Interviewer: The starting design is a 63-residue minibinder against a YdhG-like domain-containing protein from Lactobacillaceae.

The target sequence is: MTVIDDYIQTAAPAKQPRLRQIQAAIKAELPDATEKLSYNMPTYWQGHNLIHFAAFKHHIGIYPTPSALVAFADAVADFPHSKGAMQIPDDRELPLDLIRRLARFRLAEEQGH

The starting binder is: MTEEEILKQATEFARDMKEEGYKFTPEEIYEMLQEIFLENIGVYNISKDFKERFLKAMKEELQ

Computed backbone of the complex, before any changes:
Amino acid sequence: MTVIDDYIQTAAPAKQPRLRQIQAAIKAELPDATEKLSYNMPTYWQGHNLIHFAAFKHHIGIYPTPSALVAFADAVADFPHSKGAMQIPDDRELPLDLIRRLARFRLAEEQGH
Amino acid sequence: MTEEEILKQATEFARDMKEEGYKFTPEEIYEMLQEIFLENIGVYNISKDFKERFLKAMKEELQ
């Protein structure tokens, strides 16, 4: 049981399956990262904060840093987004492959390429 | 979570982003984090001047 497991268990039951899918997708790409809370959000850390996610009333937010959103701008453009966040509305299919690529990109970036 | 705690978490975010070399404006930070702090964590008694105080705190941290 990790702090992210605890976070998911307190989320609305309807959101828990999607949050678990995101957790599993990121863990597959970041097997050595520490699960923690930063800024009150589920966070994967390996020397630096790599990627965050959180549940909101009508969407899930992914926070992979501005550099990752720029690197995957074409795919990110299909979703509501800002400089540091991509939103996945509850009625949209989870872009699990994109989430995996964002996580992998962040690890490579912090390891110096 | 109190307004003071929210400002502390947002200030930490601003500091970390600045150290990592990302350039956020105070308004960009407010937009990105407002859902995290104001709705999802159940903060109900937000002062009328909270946004203004938030933006001021971010401006000070980012300078």

How does it sit?

Designer: Its first helix lays E12, F13 and D16 against the target's Y39. In the following loop, Y22 meets the target's T65, P66 and S67, and F24 lies against P66, K83 and G84. The second helix runs from the target's K83 across Y63, H59 and F56. Every structure and binding effect here is computed, not measured.

Interviewer: The first trial combines F13W and E35A. F13 touches the target's Y39, while E35, in the second helix, touches its F56 and hydrogen-bonds to its H59. Should I expect a boost in binding?

Designer: No, expect a large decline, with no reliable placement predicted for the binder. Tryptophan adds bulk and alanine gives up a polar group, but their effects can't be separated. The starting design remains the reference, the best so far, on which each trial builds.

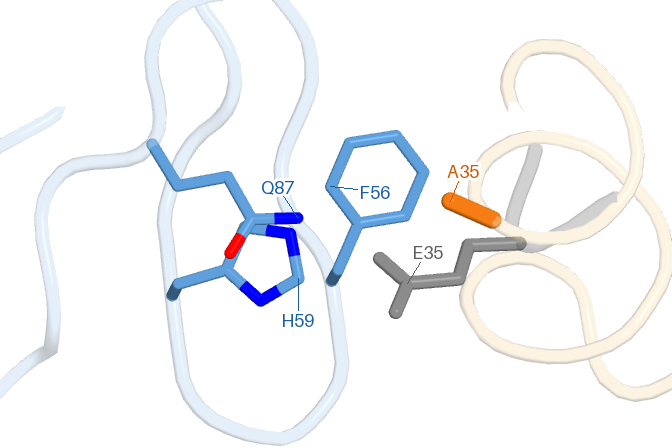
E35A, overlaid on the earlier pose near the target's F56, H59 and Q87, with the old side chain gray, the new one orange and target residues blue. Here and below, any dashes link polar atoms that lie close in one sampled model; the discussion ignores those that don't recur across predictions.

Interviewer: The binder's A10, in the first helix, has no consistent contact with the target. Would A10F bind less well than the reference?

Designer: Yes, far less well in the prediction, and its position on the target becomes uncertain. Contacts don't explain this, though a large ring might disturb how the binder's own helices fit together.

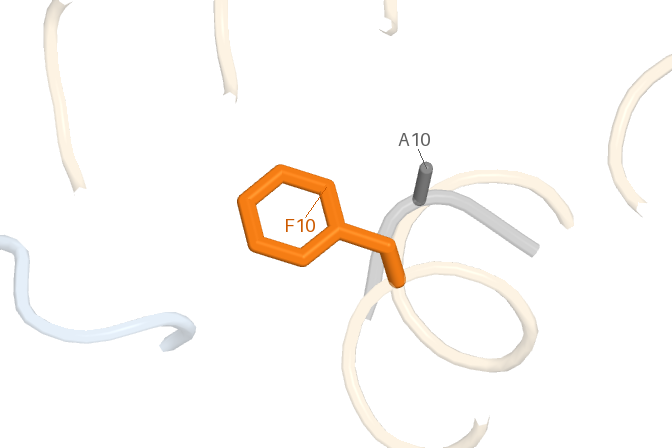
A10F, with no target residue close enough to draw.

Interviewer: M32, in the second helix, rests against the target's Y63 and G84. Can you help me understand how M32D affects recognition?

Designer: Predicted recognition improves, making this the new reference. Aspartate still touches G84, and hydrogen-bonds to the target's S82 and the backbone of K83 and G84, while its own backbone bonds to Y63. That loop probably suits a carboxylate, which can accept hydrogen bonds from backbone amides, better than a greasy methionine. The binder's E20 and E31 also gain packing against the target's H48 and S82, respectively.

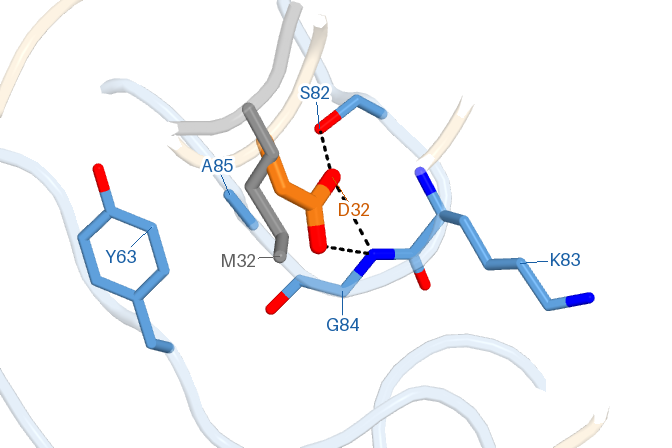
M32D beside the target's Y63, S82, K83, G84 and A85.

Interviewer: If F13N were made, replacing the ring that lies against the target's Y39, would binding suffer?

Designer: Yes, predicted binding suffers badly, and no trustworthy arrangement emerges. A small polar amide is probably a poor substitute for an aromatic surface beside that tyrosine.

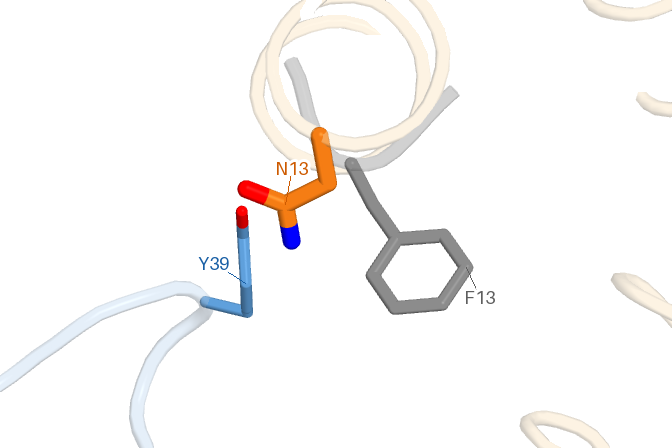
F13N, overlaid on the earlier pose near the target's Y39.

Interviewer: E28, in the second helix, touches the target's K83 and forms a salt bridge with it. Where does E28K stand relative to the reference?

Designer: Far behind in predicted binding, with the binder's placement in doubt. The likely cause is charge reversal, which turns an attraction to K83 into a repulsion.

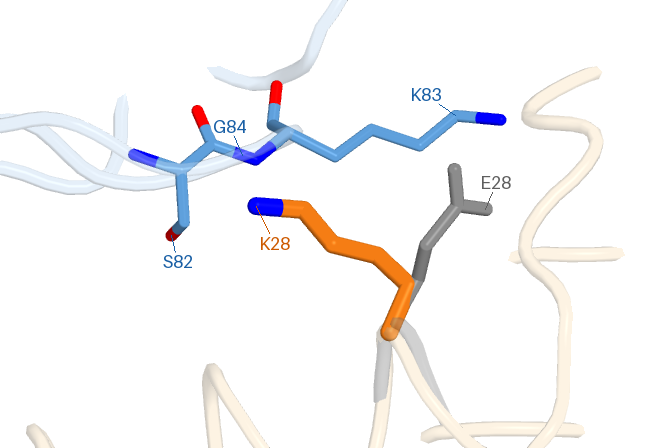
E28K, overlaid on the earlier pose near the target's S82, K83 and G84.

Interviewer: Next come F13G and E35L together. F13 meets the target's Y39, and E35 now touches its F56 and H59, hydrogen-bonding to H59 and Q87. Should I expect stronger binding?

Designer: No, expect a steep decline, without a dependable model of the complex. Glycine removes the ring and tends to loosen helices, while leucine's side chain cannot hydrogen-bond. Either or both could be responsible.

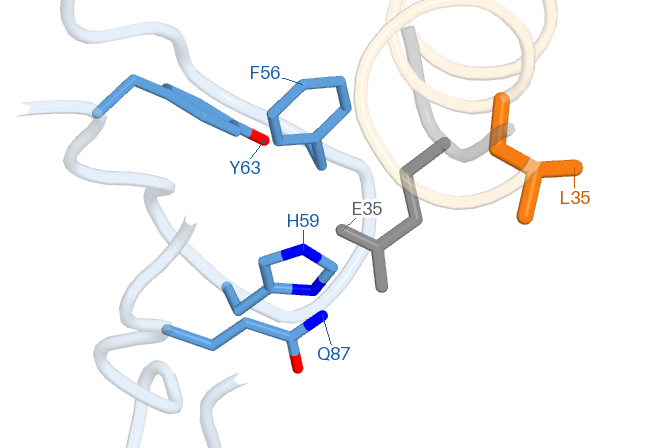
E35L near the target's F56, H59, Y63 and Q87.

Interviewer: D32 hydrogen-bonds to the target's loop from S82 to G84, and E35 to its H59 and Q87. Would a variant with D32L and E35P bind less well than the reference?

Designer: Yes, it is predicted to bind far less well, and where it would sit is unclear. Both replacements remove polar groups, and proline may also kink the second helix. I can't divide the blame.

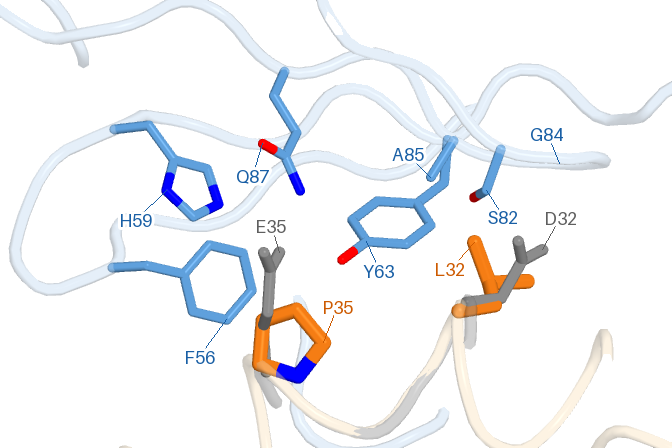
D32L and E35P, overlaid on the earlier pose near the target's F56, H59, Y63, S82, G84 and Q87.

Interviewer: D16, in the first helix, lies against the target's Y39 and hydrogen-bonds to it. What does D16T do to recognition?

Designer: Recognition suffers in the prediction. Threonine only grazes Y39, and the binder's E20 loses its packing with the target's H48. Aspartate's carboxylate probably offers the tyrosine a hydrogen bond that threonine's shorter reach can't reproduce. The reference still carries only M32D.

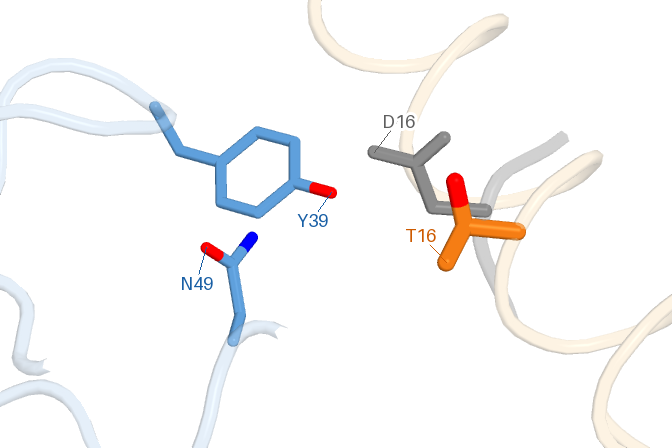
D16T near the target's Y39 and N49.

Interviewer: If E35V alone were made, replacing the glutamate that meets the target's F56, H59 and Q87, would binding suffer?

Designer: Yes, it is expected to weaken. Valine touches only Q87, giving up the hydrogen bonds and the contact with F56 and H59. That suggests this spot needs a polar group, although valine's branched shape is also awkward in a helix.

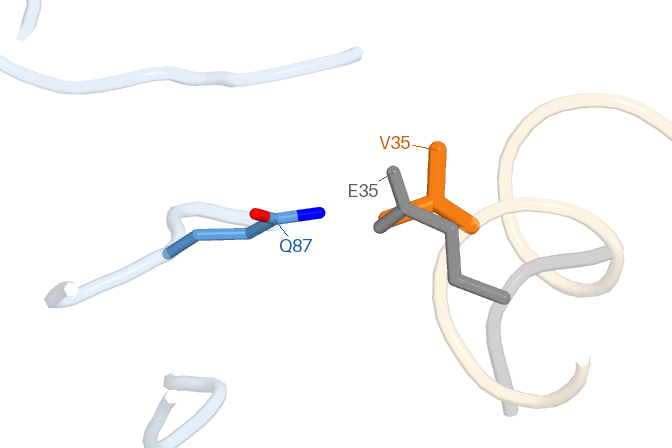
E35V beside the target's Q87, with the old binder overlaid on the new pose.

Interviewer: E35S replaces that same glutamate, with its hydrogen bonds to the target's H59 and Q87. Where does this variant stand?

Designer: Ahead of the reference in predicted binding, so it joins M32D. Serine keeps the contact with F56 and the hydrogen bond to H59, both of which valine loses. The contacts alone don't explain why it beats glutamate, but a compact, uncharged hydroxyl may fit more easily.

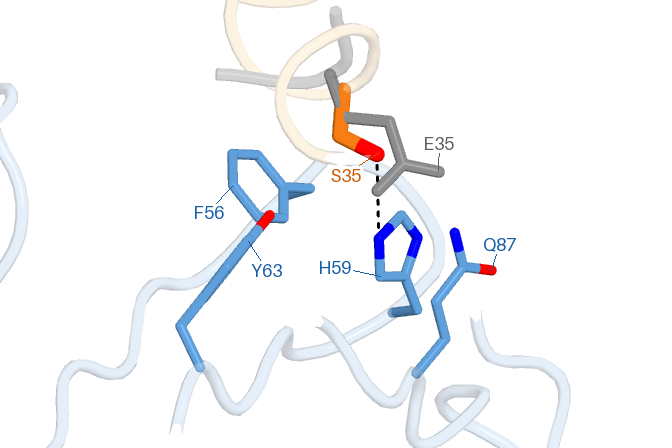
E35S among the target's F56, H59, Y63 and Q87.

Interviewer: The binder's M1, at the tip of the chain, touches the target's N40, and its loop residue K23 bonds through its backbone to the target's K83. Should I expect M1Y with K23H to boost binding?

Designer: No, expect a decline. Y1 adds a hydrogen bond to N40, the binder's Q9 gains contact there too, and H23 keeps the backbone bond. However, the binder's E20 and I36 lose their packing with the target's H48 and M41. Those losses may outweigh the gains, though neither replacement is tested alone.

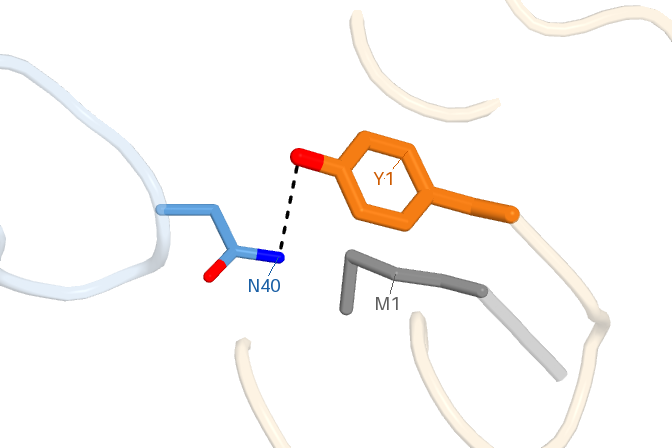
M1Y beside the target's N40.

Interviewer: In the second helix, S35 touches the target's F56 and hydrogen-bonds to H59. The binder's E39 touches F56 and K57, bonding to K57's backbone. Would S35A with E39M bind less well than the reference?

Designer: Yes, far less well by prediction. Alanine keeps only F56, methionine lies against the target's Y7, A55 and F56, and the binder's E20 loses its packing with H48. The new nonpolar contacts apparently don't make up for the lost hydrogen bonds, but each replacement's share is unknown.

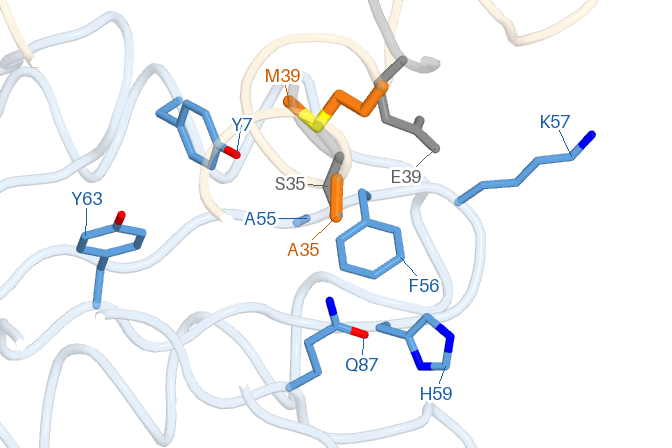
E39M and S35A near the target's Y7, A55, F56, K57, H59, Y63 and Q87.

Interviewer: Back at the binder's F13, against the target's Y39, how does F13K affect recognition?

Designer: Predicted recognition suffers. Lysine still touches Y39, but the binder's I36 loses contact with the target's M41. Its long chain may supply some of the nonpolar surface that asparagine lacks, without matching a ring.

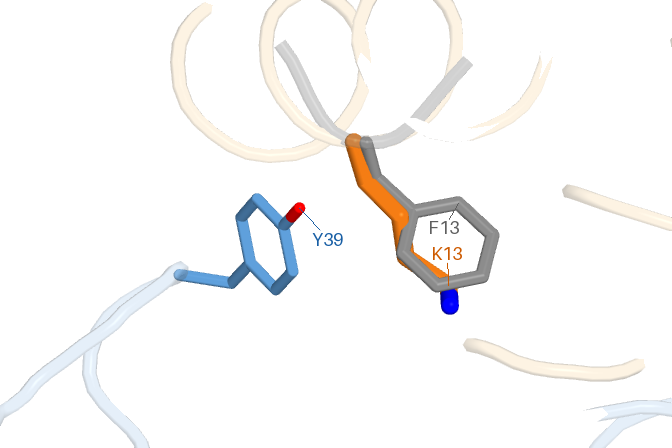
F13K beside the target's Y39.

Interviewer: D32 hydrogen-bonds to the target's S82 and the backbone of K83 and G84. If D32S were made, would binding suffer?

Designer: Yes, the modelled binding weakens. Serine keeps the bonds to S82 and G84 and the backbone link to Y63, but loses the bond to K83. Elsewhere, the binder's F24 gains contact with G84, while E20 loses its packing with H48. A hydroxyl probably can't satisfy this loop as fully as a carboxylate, so aspartate stays.

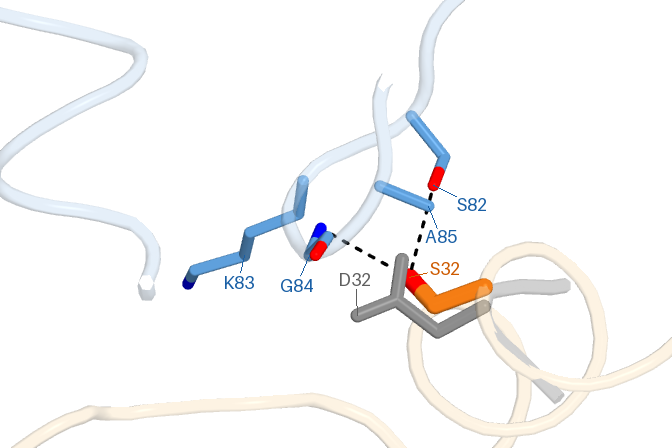
D32S beside the target's S82, K83, G84 and A85.

Interviewer: E20, in the first helix, touches the target's H48, and the loop residue F24 lies against its P66 and K83. Where does E20D with F24Y stand?

Designer: Ahead in predicted binding, so both enter the reference. The shorter D20 only brushes H48, and Y24 keeps the same neighbours as phenylalanine. The contacts don't explain the gain, and neither replacement can take the credit alone. The result does suggest that close packing with H48 is dispensable.

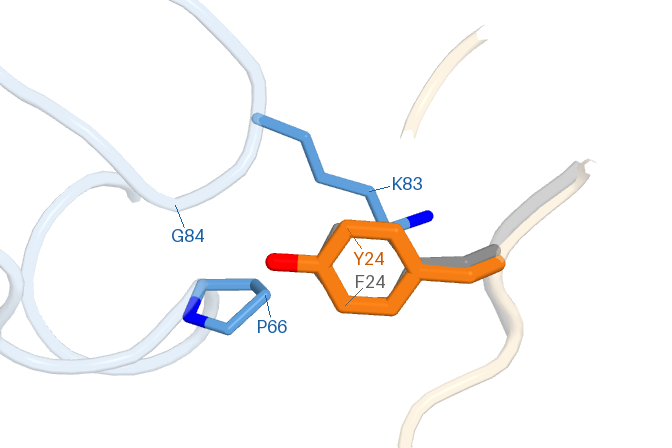
F24Y beside the target's P66, K83 and G84.

Interviewer: F13 still rests against the target's Y39. Should I expect F13M to boost binding?

Designer: No, expect a decline, so phenylalanine stays. Methionine also touches Y39, so the contact alone doesn't explain the difference. Taken with asparagine and lysine, it suggests that a flat, rigid ring fits better than a polar or flexible substitute.

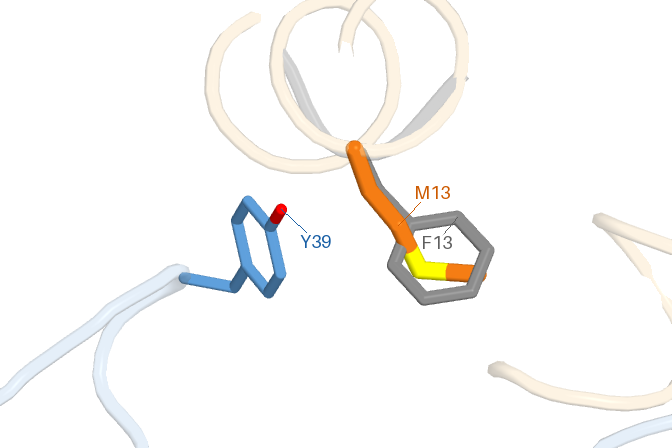
F13M beside the target's Y39.

Interviewer: Which design comes out best overall?

Designer: The one carrying E20D, F24Y, M32D and E35S. It is predicted to bind far better than the start, and its interface is modelled with confidence.

Its sequence is: MTEEEILKQATEFARDMKEDGYKYTPEEIYEDLQSIFLENIGVYNISKDFKERFLKAMKEELQ

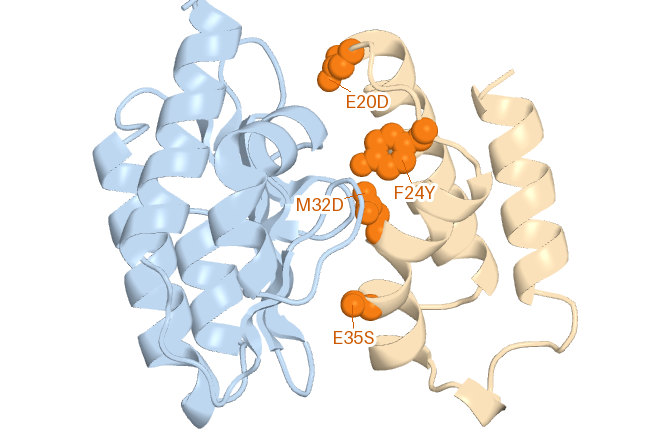
The final complex, with the target pale blue, the binder pale orange and side chains that differ from the start as orange spheres.

Interviewer: What does this target want from a binder?

Designer: Around the target's Y39, the predictions favor phenylalanine at binder position 13 and a hydrogen-bonding aspartate at 16. For its loop from S82 to G84, they favor carboxylates: E28 to pair with K83, and D32 to engage S82 and the backbone. Beside its H59 and Q87, they favor a small polar serine at 35, which bonds to both in the final model.

The binder's Y22 and Y24 cover the target's P66, I36 meets M41 and F56, and E39 reaches K57's backbone, though none of these is tested alone. The predictions argue against bulk at 10, losing the ring at 13, a positive charge at 28, and nonpolar side chains at 32 or 35.